# Substitutions in a nanobody against a NIPSNAP family protein

The target was a NIPSNAP family protein from Verrucomicrobiota. The site was a largely helical surface beside a β-sheet, mixing charged and hydrophobic side chains.

Target sequence: MIYHCIRYTIDPHKLGDFEAYARRWMEGGIIRRCGGKPLGYFLPKKGLGGADNIALALIGFENLTAYEAYREKLMSDLEARENLAHAEKSRCILVEDRSWFSHLGEEGK

Starting nanobody (VHH) sequence: QLQLVESGGGLVQAGGSMRLSCAASRNLNNFFLGWHRQAPGKQRELVAKILIVTTRYADSVKGRFTISRDNTKNTVYLQMNSLKVEDTAVYYCAAEDYDSVDEYWGQGTQVTVSS

Predicted complex (target, then binder):
């Protein structure tokens, strides 16, 4: 398993627009039906210290072949395209930084 | 903004070979890449596609055409072998940004296969 991580820097005046964007990914099953295995979206919590406008998304894939199939399906998925267009229109996302990770679990694997 | 420019088209005899090139104005790391063609009076069709790790071909060109990319030159190639008259078309280079879903197209290059 490899994990695709998206680190979002969010316009602080548009946190609600970003939350709606993230909710549509997670609640509609878009990521799973396109072949991703989401760990989830991790939203900023205000008032705990640190930055209040950073979010993460972590999505698992068996390998890069699975990821390329996912990207292709996502590009043709109507709900995915609508959600991407909504985020673009609202301009809630200032920066997206994308990285790949291996997972190191507690279970001794 | 991505600009794509095709080259290498022209006239070739049936059974011959030709290599098309597509030069990009910047690196291609975030793109699926492909070649499409449009024969007179027909709809544009996918010929070959190169994704992150796989390639795909139209049934009519399998075993004869090969798509490849050279990331150091920001260039996509289509090697066309055993050409047939029905391969006559305008060939277009295409790129799809798989993060933004934007599509980019070249102007096309004419390939004419004579018997």
């Amino acid at each position: 398993m490899i994990y695709h991580c998206i680190r979002y820097t969010i316009d602080p005046h548009k946190l609600g627009d970003f939350e709606a964007y993230a909710r549509r990914w997670m609640e509609g099953g878009i990521i799973r039906r396109c072949g991703g295995k989401p760990l989830g979206y991790f939203l900023p919590k205000k008032g705990l210290g640190g930055a209040d406008n950073i979010a993460l998304a972590l999505i698992g894939f068996e390998n890069l072949t699975a990821y390329e199939a996912y990207r292709e399906k996502l590009m043709s998925d109507l709900e995915a395209r609508e959600n991407l267009a909504h985020a673009e229109k609202s301009r809630c996302i200032l920066v997206e930084d994308r990285s790949w990770f291996s997972h190191l679990g507690e279970e001794g694997k | 903004q991505l600009q794509l420019v095709e080259s290498g088209g022209g006239l070739v005899q049936a059974g011959g070979s030709m290599r098309l090139s597509c030069a990009a104005s910047r690196n291609l790391n975030n793109f699926f890449l492909g070649w499409h063609r449009q024969a007179p009076g027909k709809q544009r069709e996918l010929v070959a596609k190169i994704l992150i790790v796989t390639t795909r071909y139209a049934d009519s060109v399998k075993g004869r055409f090969t798509i490849s990319r050279d990331n150091t030159k920001n260039t996509v190639y289509l090697q066309m072998n055993s050409l047939k008259v029905e391969d006559t078309a305008v060939y277009y280079c295409a790129a799809e940004d798989y993060d933004s879903v934007d599509e980019y197209w070249g102007q096309g290059t004419q390939v004419t296969v004579s018997s």

All structures and binding outcomes were computed, not measured. Numbering runs sequentially along each chain, without an antibody scheme.

In the starting model, the binder's CDR2 engaged target Glu68 and Glu72, while CDR1 and CDR3 met target Arg71 and Met75. Each design was made from, and compared with, the best so far, termed the reference.

## T54Y

Against the target, the T54Y variant was predicted to perform far worse than the starting reference. In CDR2, Thr54 had packed against target Glu68 and hydrogen-bonded to it through both backbone and side chain. The variant could not be placed reliably, perhaps because tyrosine is too large for this arrangement.

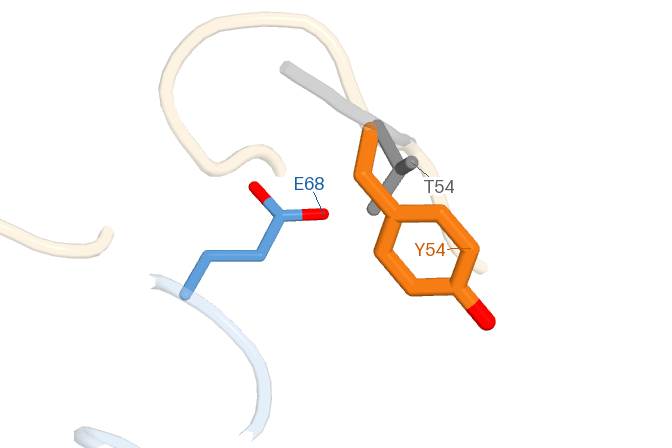
T54Y is overlaid on the reference pose beside target Glu68, with the old side chain gray, the new one orange and target residues blue. Throughout, dashed lines are the polar contacts of just the one model drawn; a bond that most other predictions lack is treated as absent in the text.

## T54V

In silico, T54V sharply lowered predicted affinity, and no dependable binding geometry emerged. Valine matches threonine in shape but replaces its hydroxyl with a methyl group, suggesting that the side-chain hydrogen bond to target Glu68 mattered. Thr54 was kept.

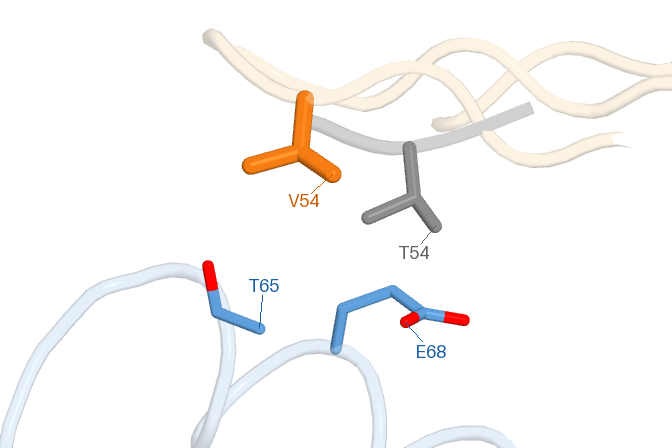
T54V is shown with target Thr65 and Glu68.

## D102K

With D102K, the target was expected to be held far more tightly. Asp102 in CDR3 had made no stable target contact, whereas lysine formed a salt bridge with target Glu88. Its length and positive charge probably let it reach a carboxylate that aspartate would repel. This design became the reference.

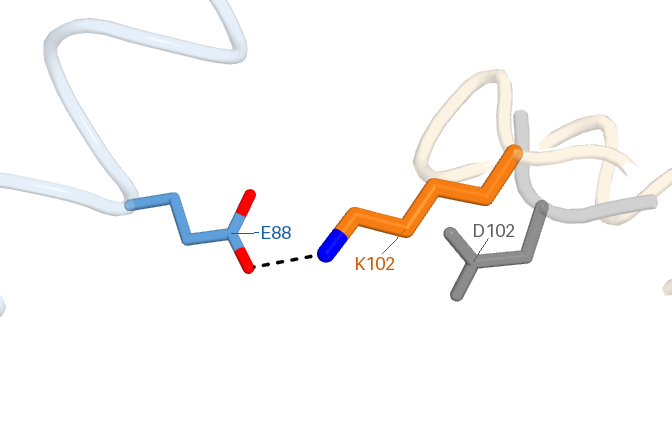
D102K is shown with target Glu88.

## R56Y

The computed verdict on R56Y was greatly reduced binding. Arg56 in CDR2 had formed a salt bridge with target Glu72, which the neutral tyrosine only grazed. Binder Lys49 also lost its bridge to that glutamate, and Thr54 its packing against target Glu68. The positive charge may therefore have steadied neighbouring contacts, and Arg56 was retained.

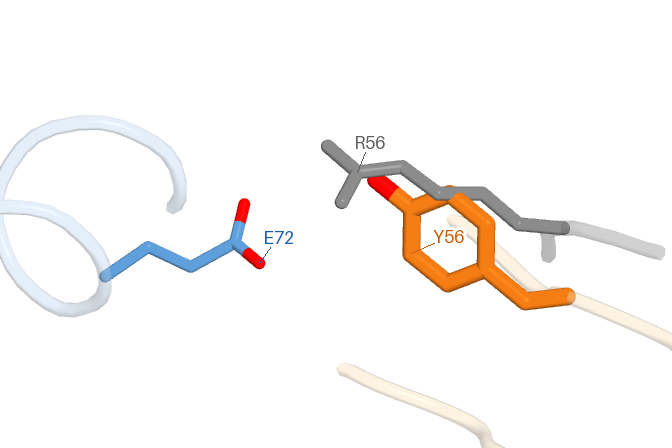
R56Y is shown with target Glu72.

## F32H, T54I and D97E

The variant with F32H, T54I and D97E was predicted to perform far worse than the reference and was dropped. Phe32 in CDR1 had rested against target Arg71, Glu72 and Met75, while Asp97 in CDR3 had scarcely reached that methionine. No reliable complex emerged. Losing the Thr54 hydroxyl was a plausible cause, although the three effects could not be separated.

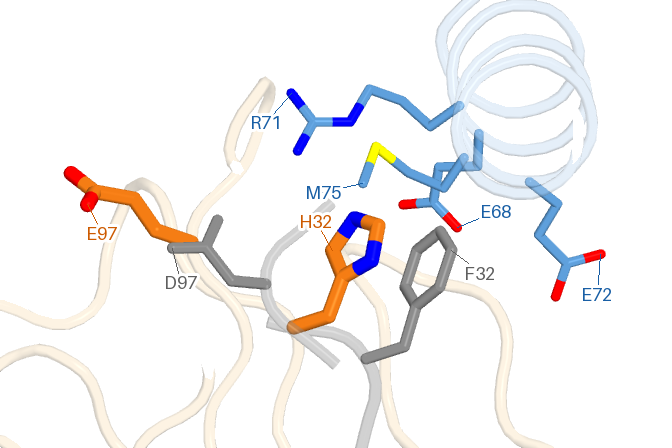
F32H and D97E are shown with target Glu68, Arg71, Glu72 and Met75.

## V53M, R56K and Y98W

Together, V53M, R56K and Y98W greatly lowered modelled affinity and were discarded. Binder Val53 had contacted target Thr65 and Glu68, Arg56 had paired with target Glu72, and Tyr98 had lain against target Arg71 and Met75. Lysine preserved the charge, while the other substitutions added bulk. Without a trustworthy pose, the cause remained unresolved.

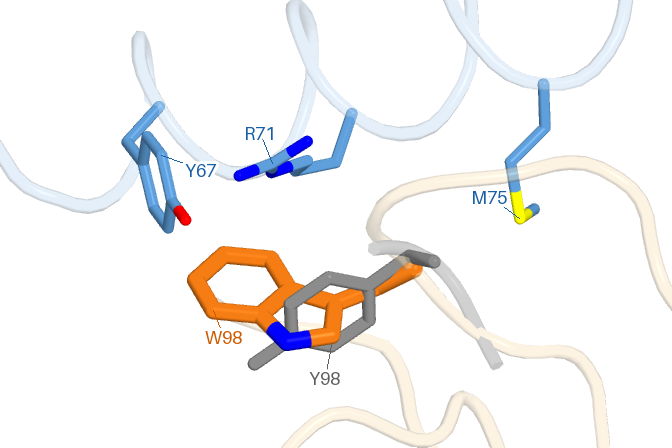
Y98W is overlaid on the reference pose with target Tyr67, Arg71 and Met75.

## I52N, V53W and D99N

With I52N, V53W and D99N, a far weaker hold on the target was expected. Binder Ile52 had packed against target Tyr67 and Glu68, and Asp99 had formed salt bridges with target Arg71 and Arg98. The variant had no well-defined placement. Added polarity, added bulk or lost charge could each have contributed, and the reference stood.

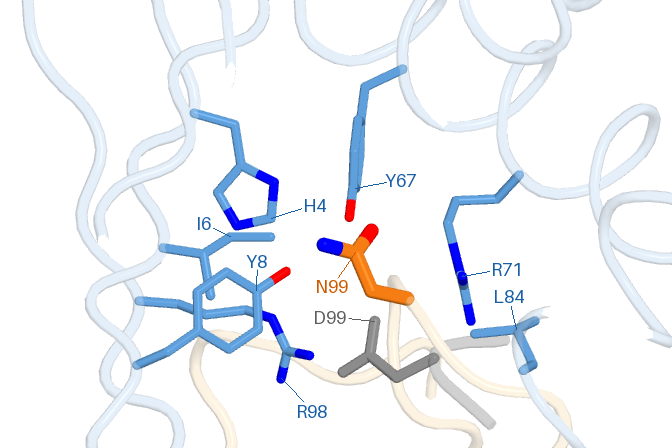
D99N is shown with target residues including Arg71, Leu84 and Arg98.

## I52T

The prediction for I52T alone was greatly reduced binding, with no reliable pose. Threonine keeps isoleucine's branching but is smaller and more polar, so packing against target Tyr67 and Glu68 probably required a larger hydrophobic surface. Ile52 stayed in CDR2.

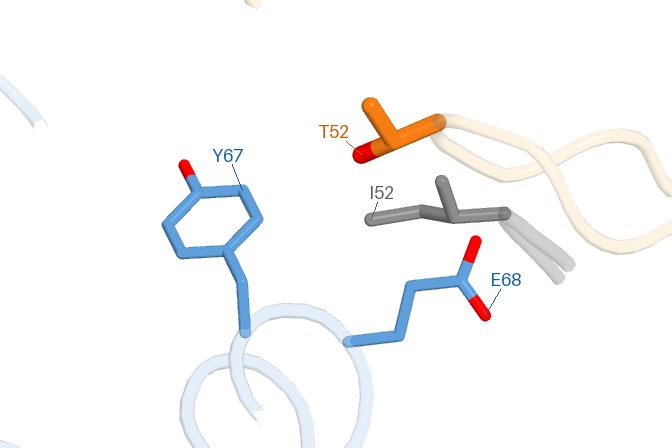
I52T is shown with target Tyr67 and Glu68.

## F32N, Y98E and S100Q

Against the target, the F32N, Y98E and S100Q variant was predicted to perform worse than the reference. In a shifted pose, Asn32 hydrogen-bonded to target Arg71, and Glu98 lay against target Arg98. Ser100 had only brushed target Leu84, whereas Gln100 reached the target's Arg71 backbone and Met75.

These and other new contacts apparently did not offset the loss of two aromatic rings and of contacts elsewhere, including the bridge from Lys49 to target Glu72. The design was set aside.

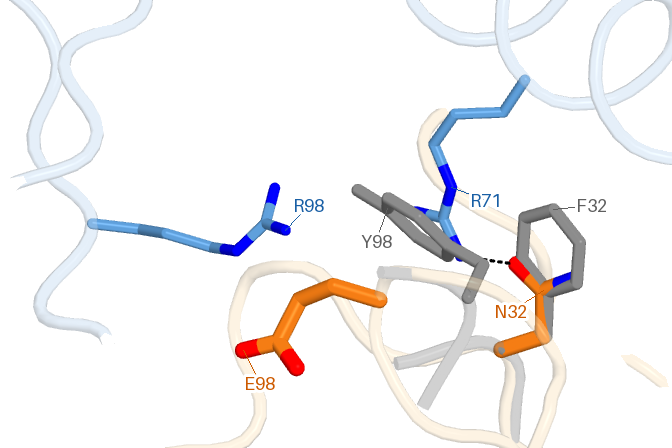
Y98E and F32N are shown with target Arg71 and Arg98, with the old binder overlaid on the new pose.

## L51P

In silico, L51P sharply lowered predicted affinity and was not kept. Leu51 in CDR2 had packed against target Glu68 and Glu72, but the variant gave no dependable complex. Proline restricts the backbone and lacks an amide hydrogen, so it may have distorted the adjacent stretch that hydrogen-bonded to target Glu68.

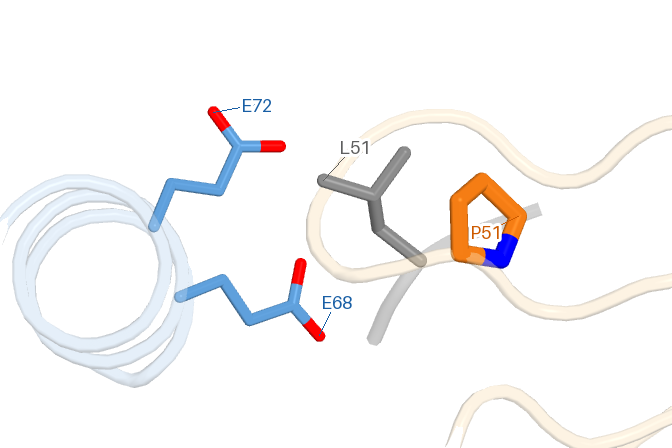
L51P is shown with target Glu68 and Glu72.

## T54M, E96Q and V101Q

With T54M, E96Q and V101Q, the target was expected to be held far more weakly. In CDR3, Glu96 had contacted target Met75, and Val101 target Met75, Arg81 and Leu84. The variant could not be positioned with confidence. It both removed the Thr54 hydroxyl and made a hydrophobic contact polar, so no single cause was established. The reference was unchanged.

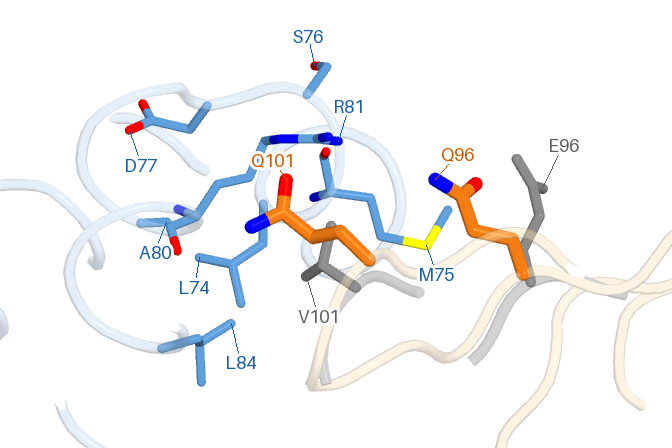
V101Q and E96Q are overlaid on the reference pose with target residues including Met75, Arg81 and Leu84.

## V101L

The computed verdict on V101L was improved binding. Leucine kept valine's contacts with target Met75, Arg81 and Leu84 and added target Leu74 and Ala80. The longer side chain probably filled this largely hydrophobic patch better, although binder Phe32 and Tyr98 no longer packed against target Met75. This design became the reference.

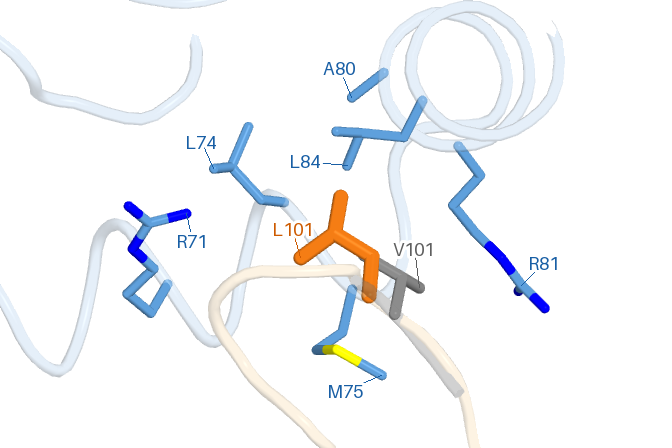
V101L is shown with target Arg71, Leu74, Met75, Ala80, Arg81 and Leu84.

## R56M, Y98F and L101V

The variant with R56M, Y98F and L101V was predicted to perform far worse than the reference and was discarded. Neither Met56 nor Val101 held a stable target contact, and both salt bridges to target Glu72 disappeared. Phe98 still lay against target Arg71 but lacked the backbone hydrogen bond. The losses resembled those of R56Y combined with undoing V101L, though no contribution was isolated.

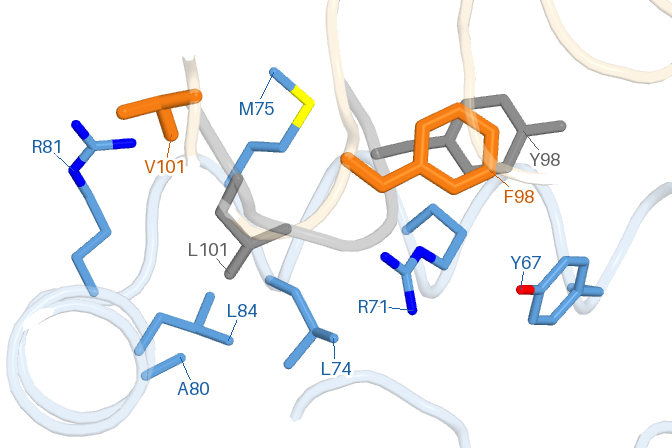
L101V and Y98F are shown with target residues including Arg71, Leu74, Met75 and Leu84.

## R56K, E96D and D99Y

Together, R56K, E96D and D99Y raised modelled affinity. Lys56 preserved the salt bridge to target Glu72, and Asp96 the packing against target Met75. Tyr99 gave up aspartate's bridges to target Arg71 and Arg98 but packed against both, as aromatic rings often do with arginine.

Elsewhere, binder Phe32 regained target Met75, and Glu103 gained a salt bridge with target Arg81. No substitution could be credited alone, and all three entered the reference.

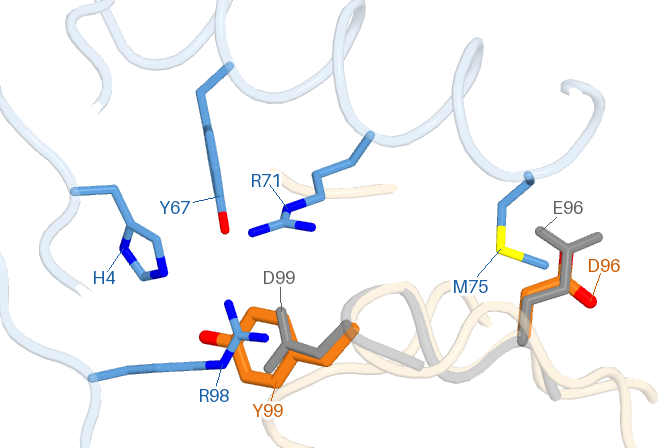
D99Y and E96D are shown with target His4, Tyr67, Arg71, Met75 and Arg98.

## L51Y, V53K and T54H

With L51Y, V53K and T54H, a far weaker hold on the target was expected. All three original CDR2 residues had contacted target Glu68, and Val53 had also met target Leu64 and Thr65. No reliable pose emerged, possibly because the larger side chains crowded this close-fitting loop. None was carried forward.

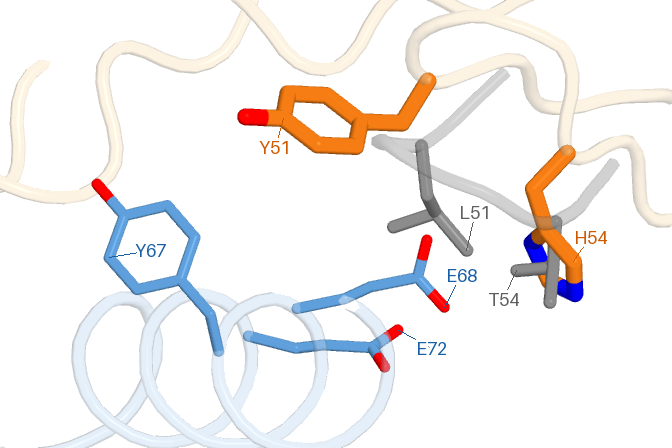
T54H and L51Y are overlaid on the reference pose with target Tyr67, Glu68 and Glu72.

## E103F

The prediction for E103F was reduced binding. This CDR3 position exchanged a salt bridge with target Arg81 for packing against target Met75, a contact that binder Phe32 lost. The new hydrophobic contact apparently did not repay those losses, and Glu103 was retained.

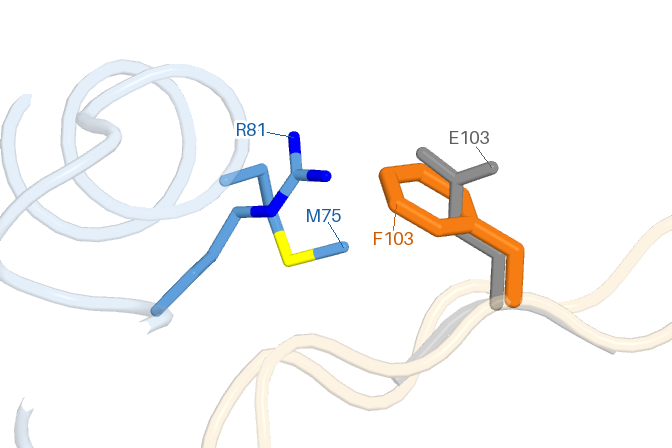
E103F is shown with target Met75 and Arg81.

## Final design: R56K, E96D, D99Y, V101L and D102K

The best design carried these five substitutions. It was predicted to bind far better than the start, and its interface was modelled with confidence.

Final sequence: QLQLVESGGGLVQAGGSMRLSCAASRNLNNFFLGWHRQAPGKQRELVAKILIVTTKYADSVKGRFTISRDNTKNTVYLQMNSLKVEDTAVYYCAADDYYSLKEYWGQGTQVTVSS

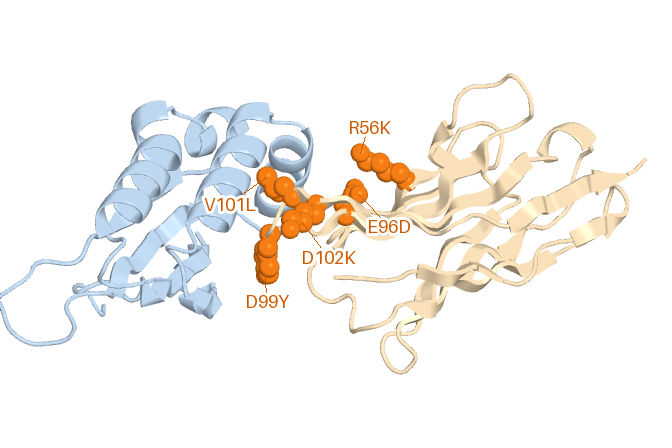
The final complex is shown with the target pale blue, the binder pale orange and side chains differing from the start as orange spheres.

## What the predictions favored

In CDR2, the predictions favored aliphatic Leu51, Ile52 and Val53 and the small hydroxyl-bearing Thr54 around target Glu68. Target Glu72 was best met by positive charges, Lys49 and either arginine or lysine at binder position 56.

Aromatic residues at binder positions 32, 98 and 99 suited the surface around target Arg71, although these positions were varied only in combinations. Further along CDR3, Leu101 suited the hydrophobic patch around target Leu74 and Leu84, while Lys102 and Glu103 complemented target Glu88 and Arg81, respectively.

The predictions disfavored replacing binder Thr54, placing proline at 51 or a polar residue at 52, and removing the charge at 56 or 103.